User: The target is the N-terminal domain of a pyrroline-5-carboxylate reductase family protein from a Deltaproteobacteria bacterium: MKLALIGGGNMGGALLKAFVKSGILPAQQTLLIEPDQQKREMLVQETHCRAKADLDDEISGVDAMLLAVKPQSASALMPQLKPFVAGDPLLISVMAGVSM

The starting binder is an antibody Fv: VH: EVQLQESGPSLVKPSQTLSLTCSVTGDLNEFFKFSWIRKFPGNKLEYMGYIRLSGETSYHPSLKSRISITRDTSKNQYYLQLNSVTTEDTATYYCARSSSEYWGQGTSVTVSS VL: DIVLTQSPATLSVTPGDSVSLSCRASQSVSKELHWYQQKSHESPRLLIKYASRSASGIPSRFSGSGSGTDFTLSINSVETEDFGMYFCQQTKSEIATFGGGTKLEIK

A model of the two together, with the target as the first chain:
């Protein structure tokens, strides 16, 4: 199973570390999309996953996309994901930090 | 709805600095890149560089010594500064959100004495 | 830098003709190839993204194909509003590059 994790913030980073540590998904089958260079480099150092700053064609081959972004970021991001969902990946949204 | 609009001088003298502003409507998003692209006489397009919401930039190697792209997130504005211009910098300048379908209308800049 | 070579440089056609525009990359860009239309005095308009995916609001007569180094934009039954410049763009590299363009003009 190939997974794209979109967002390497507090929630996305924690999920990525948990997936790799538990062995549920090998790091080589997980692609992190995180625009912030420092967050991206730190997570790659800790997990050895593959990572990119931007969405690109590579994610169109994944089995699942995990969106670990705030709801307002997700709504602006969804049009940019549309080119990549033709293969009917499982879309999972994690509502990070709805601390009400 | 997203709209981008370039503004700045239409005429700049050689050796001076070209300064342009891109004004953007819509929400901020860390996944957006804002790019400057120029079209020369003769229809050649050149991708000049980009800035992320974080402030991270990347520039075309041929421009690296004289280009600066900055932003003011409170105004949702993105700025191009091109130093030491020559007549070869005469072009139409566009800003764009490079991971999307949105371009500004462009602003024509002539570099001439 | 990845060089994109578009051919032909100019394509003269009558409305109703079907045409194909070529873009060849100097090295593989996978499917990170996009097509733009630019009419006189207008901004570039995205037609096709990721080689074959139609942008929002683009007429179905526009289609794209290819992967790797060879890409094609097809226009079935050219309409008078289609005349203008067509550019390919690659985004595989951090700094994107554009092809030199194909001018579609009335015969």
């Amino acid at each position: 199973m190939k997974l794209a994790l979109i967002g390497g913030g507090n929630m996305g980073g924690a999920l990525l570390k948990a997936f790799v540590k538990s062995g549920i998904l090998p790091a080589q089958q997980t692609l992190l999309i995180e625009p912030d260079q420092q967050k991206r480099e730190m997570l790659v150092q800790e997990t050895h996953c593959r990572a990119k700053a931007d969405l690109d064609d590579e994610i169109s081959g994944v089995d699942a996309m995990l969106l670990a972004v705030k709801p307002q970021s997700a709504s602006a991001l969804m049009p940019q994901l549309k080119p990549f969902v033709a293969g009917d990946p499982l879309l999972i949204s994690v509502m990070a930090g709805v601390s009400m | 709805e997203v709209q981008l609009q370039e503004s700045g001088p239409s005429l700049v003298k050689p050796s001076q600095t070209l300064s342009l502003t891109c004004s953007v409507t819509g929400d901020l998003n860390e996944f957006f890149k804002f790019s400057w692209i120029r079209k020369f006489p003769g229809n050649k397009l050149e991708y000049m560089g980009y800035i992320r919401l974080s402030g991270e930039t990347s520039y075309h190697p041929s421009l690296k010594s004289r280009i600066s792209i900055t932003r003011d997130t409170s105004k949702n504005q993105y700025y191009l500064q091109l130093n030491s211009v020559t007549t070869e910098d005469t072009a139409t300048y566009y800003c764009a959100r490079s991971s999307s379908e949105y371009w500004g209308q462009g602003t024509s800049v002539t570099v001439s004495s | 830098d990845i060089v994109l070579t578009q051919s032909p440089a100019t394509l003269s056609v009558t409305p109703g003709d079907s045409v194909s525009l070529s873009c060849r990359a100097s090295q593989s860009v996978s499917k990170e190839l996009h097509w733009y239309q630019q009419k006189s005095h207008e901004s570039p308009r995205l037609l096709i993204k990721y080689a074959s995916r139609s942008a929002s609001g683009i007429p179905s007569r526009f289609s794209g194909s290819g992967s790797g180094t060879d890409f094609t934009l097809s226009i079935n039954s050219v309409e008078t509003e289609d005349f203008g410049m067509y550019f390919c763009q690659q985004t595989k590299s951090e700094i994107a590059t554009f092809g030199g363009g194909t001018k579609l003009e009335i015969k």

Where does it sit?

Model: The structures and outcomes here are all predictions, with no binding measurements behind them. Numbering runs sequentially along each chain; binder residues carry VH or VL, and the rest are the target's.

The site combines a hydrophobic patch, an acidic stretch and a helical face. VH F31 lies against I6, P35, V69 and L77, with VH N29 at S73 and VH F32 at A76. VH K33 and VH R52 pair with D54. CDR-L1 meets D56 and D57, while VL K49, VL Y50 and VL R53 gather around P83.

User: What does VH K33G do in the first round?

Model: It ranks far lower than the parent, meaning the best design so far. This CDR-H1 lysine rests against D54 and forms a salt bridge with it. Glycine offers neither charge nor side chain, and no reliable pose emerges, suggesting that the pairing helps anchor the Fv.

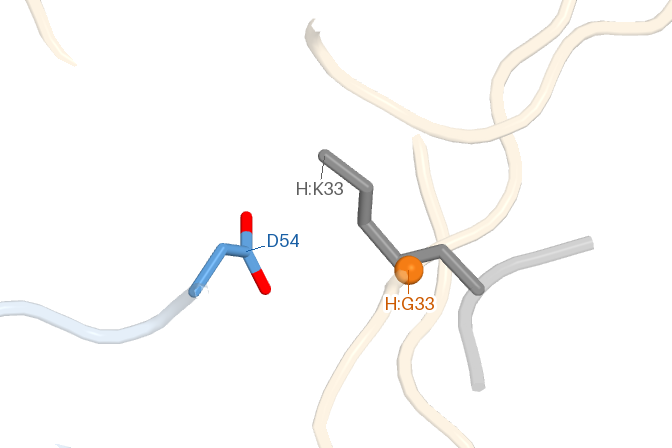
VH K33G beside D54, with the old side chain in gray, the new residue in orange and the target in blue. Throughout, dashed lines are the polar contacts of just the one model drawn; some don't hold up in repeat predictions, and the text doesn't count them.

User: What about VH N29L + VH S54D?

Model: The pair is expected to be a much weaker binder, and its placement is uncertain. Leucine cannot keep the hydrogen bond from VH N29, in CDR-H1, to the S73 backbone. VH S54, in CDR-H2, only grazes D36, and aspartate there could bring repulsion. Either change might be responsible.

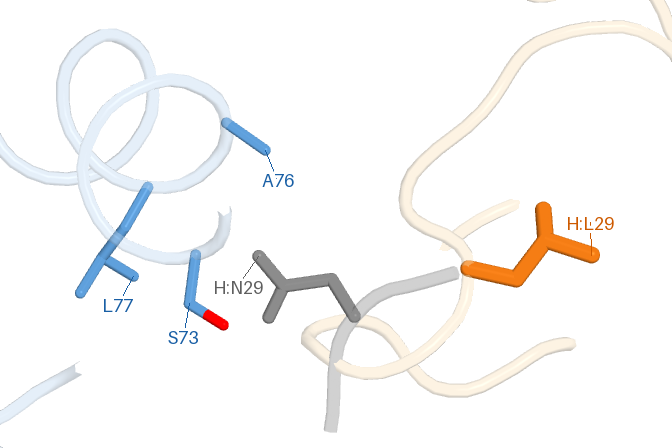
VH N29L laid onto the parent's pose, with target S73, A76 and L77.

User: And VH N29S + VH R52W?

Model: This also ranks far lower, with no dependable complex. Serine may be too short to reach the S73 backbone, and tryptophan removes the salt bridge from VH R52, in CDR-H2, to D54. This round cannot separate the two effects.

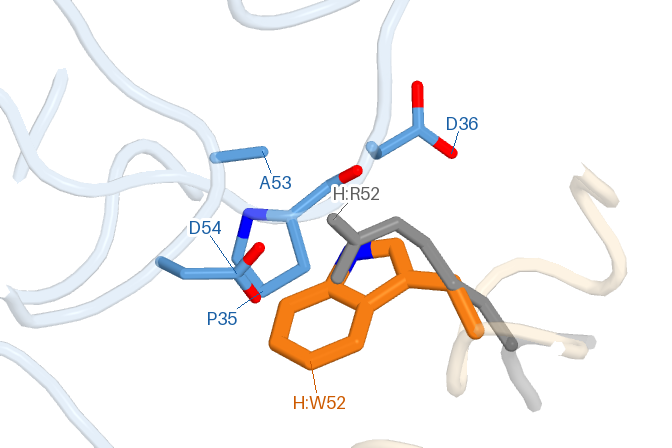
VH R52W laid onto the parent's pose, with target P35, D36, A53 and D54.

User: How does VH E30D fare?

Model: A much weaker binder is expected. The CDR-H1 glutamate sits near E34, a like charge, and aspartate keeps that charge on a shorter side chain. The old contacts do not explain why so small a change leaves the pose unresolved.

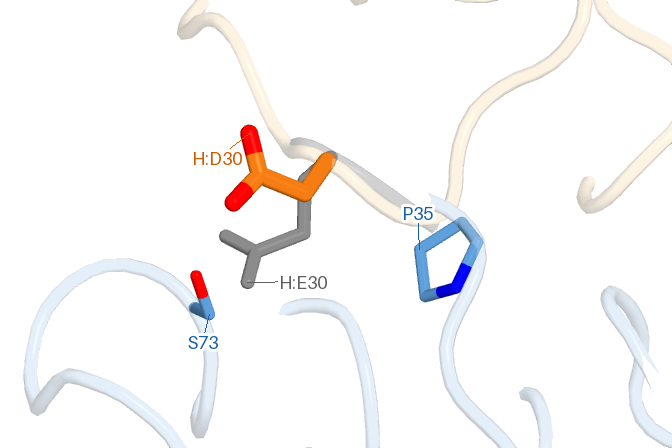
VH E30D with target P35 and S73.

User: What happens with VH R52Y + VL E32Y?

Model: The design ranks far lower and has no convincing pose. VH R52Y gives up the charge that pairs with D54. VL E32Y replaces a CDR-L1 glutamate that lies against D56, despite their like charges, and hydrogen-bonds to the D57 backbone. Either loss could matter.

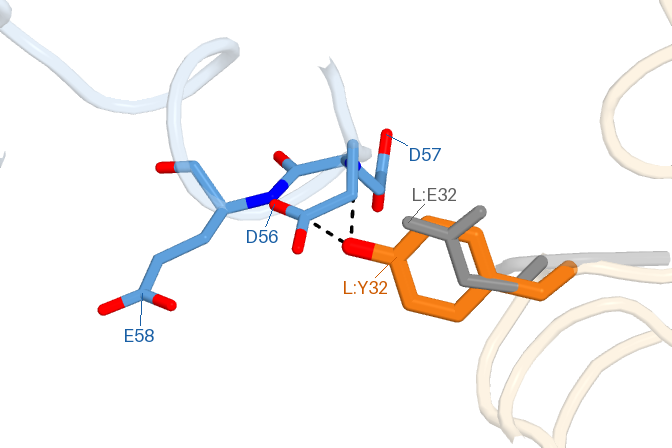
VL E32Y with target D56, D57 and E58.

User: What does VL R53M do?

Model: It ranks about level with the parent, so it is not kept. The CDR-L2 arginine leans on P83 and hydrogen-bonds to its backbone. Methionine loses the bond but lies against both K82 and P83, so nonpolar contact may make up the difference.

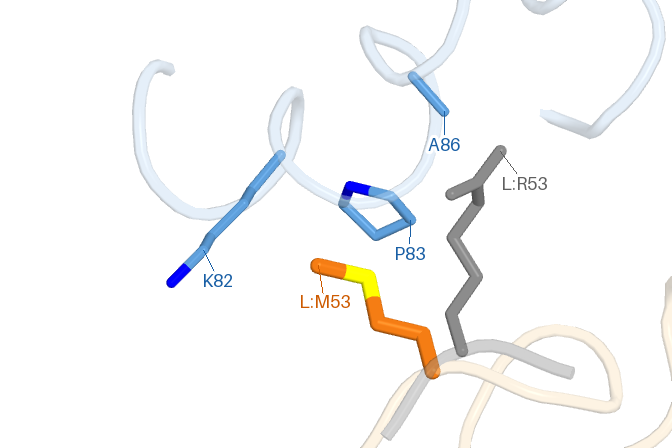
VL R53M with target K82, P83 and A86.

User: And VH R52H alone?

Model: That is expected to be a much weaker binder, with no trustworthy placement. Histidine is shorter than arginine and mostly uncharged at neutral pH. With nothing else altered, losing the D54 salt bridge is the likely cause.

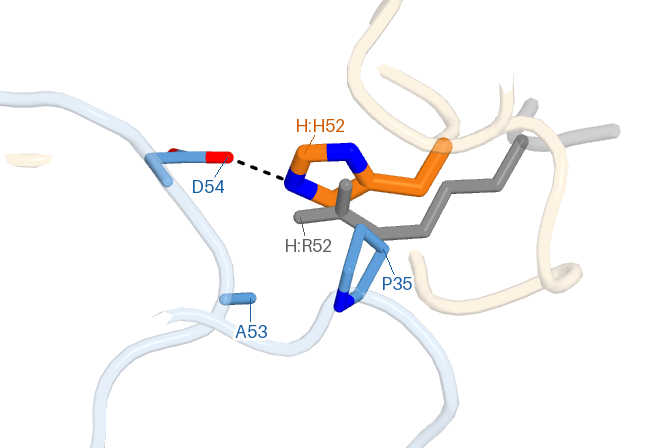
VH R52H with target P35, A53 and D54.

User: How about VL Y50R?

Model: It ranks lower. The CDR-L2 tyrosine spans D56, D57, P83 and F84. Arginine gains a salt bridge with D57 but retains packing only against F84, and VL E32 loses its contacts with D56 and D57. The new charge pair apparently does not repay those losses.

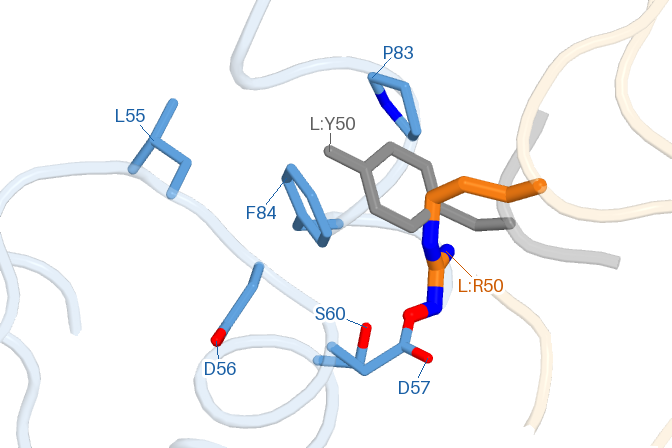
VL Y50R with target D56, D57, P83 and F84.

User: What comes of VH S54F?

Model: The variant ranks far lower and cannot be placed with confidence. The serine only brushes D36, so little direct contact is at stake. A bulky hydrophobic ring may fit this polar edge poorly or disturb CDR-H2, but the contacts do not settle it.

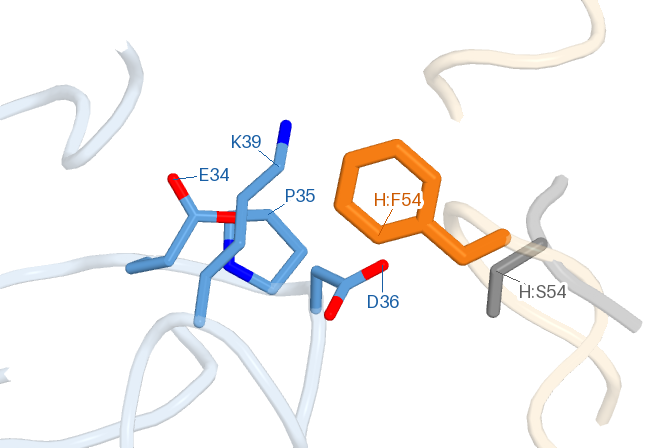
VH S54F laid onto the parent's pose, with target E34, P35, D36 and K39.

User: And VH N29Y + VH R97I?

Model: Together they are expected to give a much weaker binder, again without a clear pose. A large ring replaces the small amide that bonds to S73. VH R97, in CDR-H3, has no lasting target contact, though it could support the loop's shape. Neither change can be singled out.

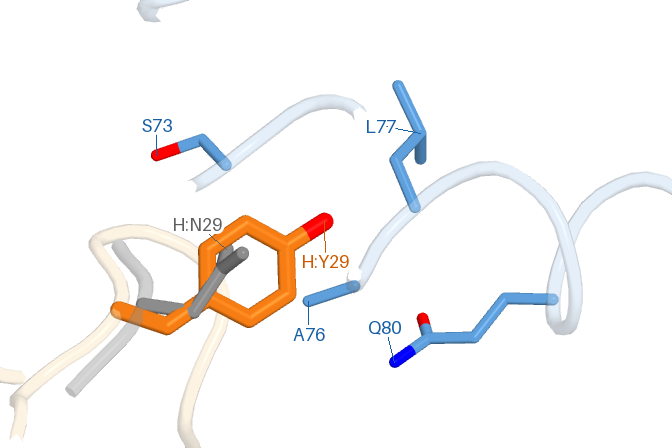
VH N29Y with target S73, A76, L77 and Q80.

User: What about VL R53Y?

Model: This one ranks higher and becomes the parent. Tyrosine gives up arginine's hydrogen bond to the P83 backbone and rests on K82 and P83. Methionine reaches the same residues without a gain, so the advantage may lie in how a flat, rigid ring fits against proline and the lysine's hydrocarbon stem.

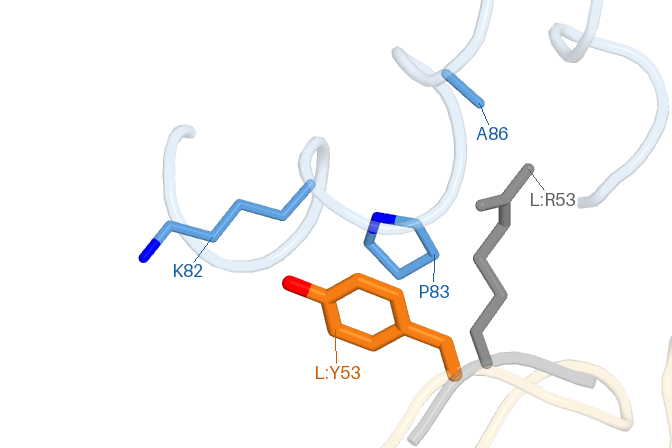
VL R53Y with target K82, P83 and A86.

User: How does VL E32Y do on that parent?

Model: It is expected to be a weaker binder. Tyrosine removes the like charge near D56, hydrogen-bonds to that residue and keeps the bond to the D57 backbone. However, VL S30 and VL K31 lose their contacts with D57, and VH K33 stops packing against D54. The larger ring seems to unsettle its neighbors.

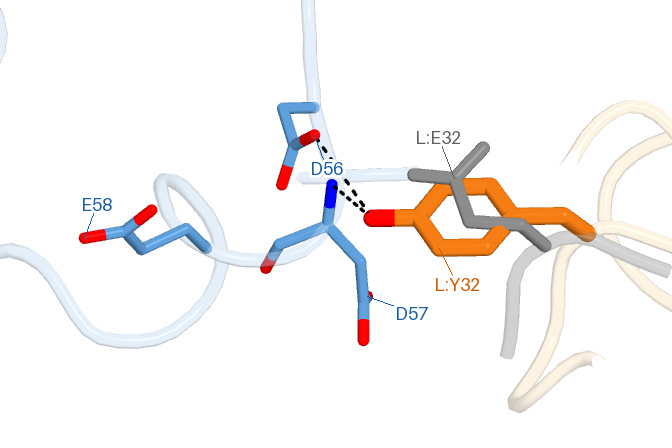
VL E32Y with target D56, D57 and E58.

User: And VL Y50R, now alongside VL Y53?

Model: Once more it ranks lower. Arginine bridges to D57 and this time keeps both P83 and F84, but lets go of D56. Packing also disappears between VL K31 and D57, and between VH K33 and D54. In both backgrounds, the salt bridge comes with lost contacts elsewhere.

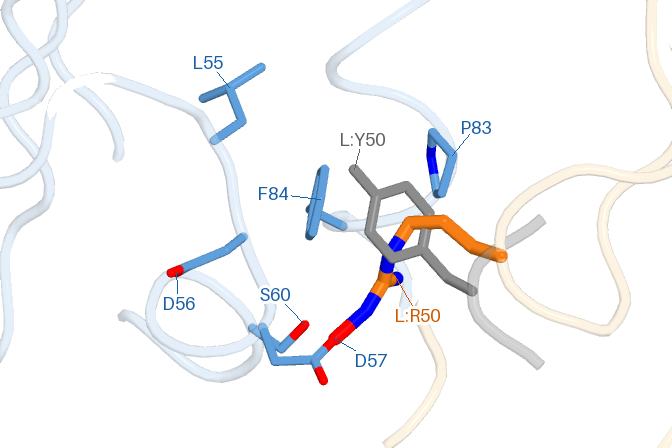
VL Y50R with target D56, D57, P83 and F84.

User: What does VL Y50I give?

Model: Its predicted binding is essentially unchanged, and the parent stays. Isoleucine drops tyrosine's contact with D56 while still covering P83 and F84. That suggests this position mainly supplies hydrophobic surface, which need not be aromatic.

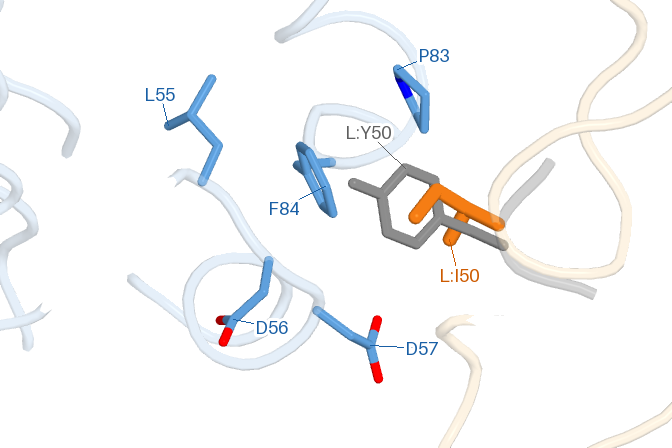
VL Y50I with target D56, D57, P83 and F84.

User: What about VH R52M?

Model: It ranks far lower, and no credible pose is found. Methionine is long and flexible like arginine but cannot form the salt bridge with D54. Taken with the histidine result, this points to a need for positive charge.

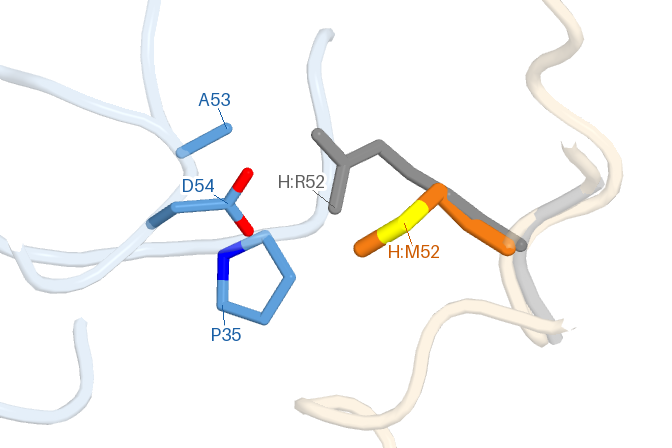
VH R52M with target P35, A53 and D54.

User: And VH N29D + VH F31W?

Model: The pair is expected to be a stronger binder, and both changes carry forward. In this parent VH N29 simply rests against S73; aspartate hydrogen-bonds to it and also touches A76. Nearby in CDR-H1, tryptophan keeps phenylalanine's contacts with I6, P35, V69 and L77, extends to G7 and I33, and adds a hydrogen bond to Q80 involving backbone. Fuller coverage of the hydrophobic patch and the new bonds could both help, but neither change is tested alone.

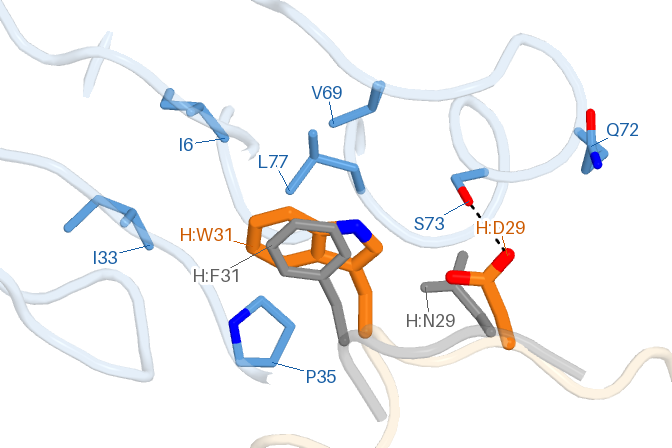
VH N29D + VH F31W with target I6, I33, P35, V69, S73 and L77.

User: What does VH D29Q do from there?

Model: It ranks lower than the new parent. Glutamine still touches A76 but loses both the packing and the hydrogen bond at S73. The shorter, charged aspartate seems better matched to that serine, though this does not reveal its share of the previous gain.

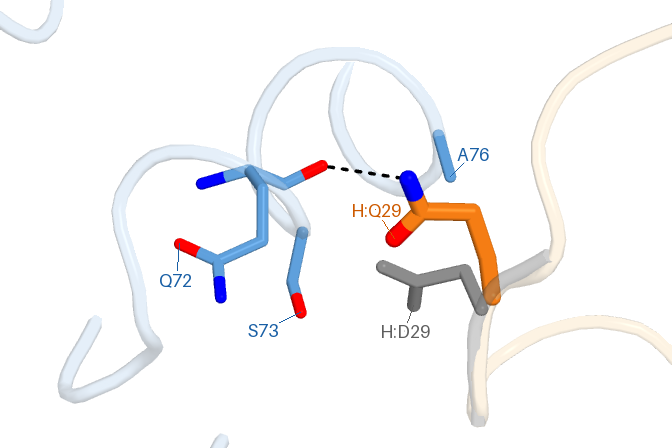
VH D29Q with target Q72, S73 and A76.

User: And VH K33N?

Model: A much weaker binder is expected. Short, neutral asparagine hardly reaches D54, and the salt bridge is gone. VH F32 gains contact with Q80, but VH D29 leaves A76 and VH W31 loses its bond to Q80. As with glycine, the outcome suggests that the lysine's reach and charge help seat CDR-H1.

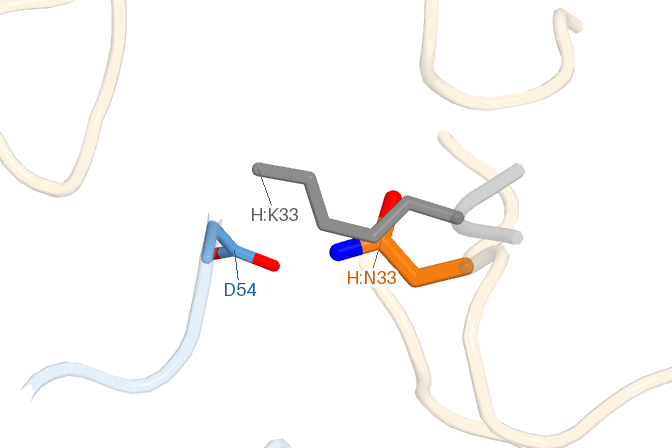
VH K33N with target D54.

User: Which design is best overall?

Model: The one carrying VH N29D + VH F31W + VL R53Y. It ranks far higher than the start, and its interface is predicted with confidence.

Its sequences are: VH: EVQLQESGPSLVKPSQTLSLTCSVTGDLDEWFKFSWIRKFPGNKLEYMGYIRLSGETSYHPSLKSRISITRDTSKNQYYLQLNSVTTEDTATYYCARSSSEYWGQGTSVTVSS VL: DIVLTQSPATLSVTPGDSVSLSCRASQSVSKELHWYQQKSHESPRLLIKYASYSASGIPSRFSGSGSGTDFTLSINSVETEDFGMYFCQQTKSEIATFGGGTKLEIK

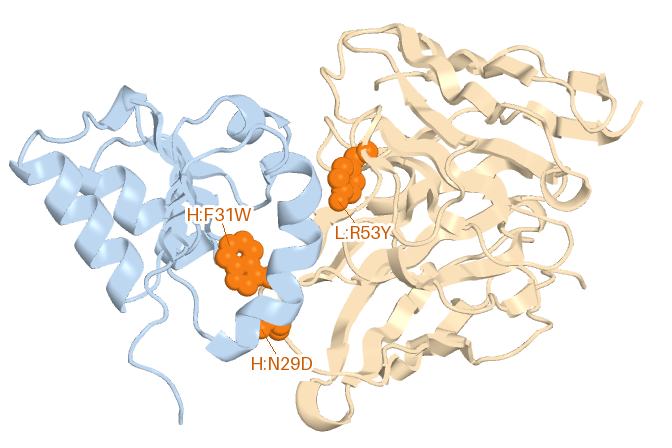
The final complex, with the target in pale blue, the binder in pale orange and the side chains that differ from the start as orange spheres.

User: What does this target want from a binder?

Model: The predictions favor long, positive side chains at VH 33 and VH 52, both paired with D54. They favor a large aromatic at VH 31 over the patch around I6, P35, V69 and L77, together with a short hydrogen-bonding residue at VH 29 beside S73; tryptophan and aspartate rank best as a pair. Around P83 they favor tyrosine at VL 53 and a hydrophobic surface at VL 50, where tyrosine and isoleucine do about equally well.

They argue against neutralizing either partner of D54, putting glutamine at VH 29, shortening VH E30 or placing a bulky ring at VH 54. They also caution against judging by charge alone near D56 and D57: adding a salt bridge with VL Y50R and removing a like charge with VL E32Y each rank lower, probably because the surrounding contacts suffer.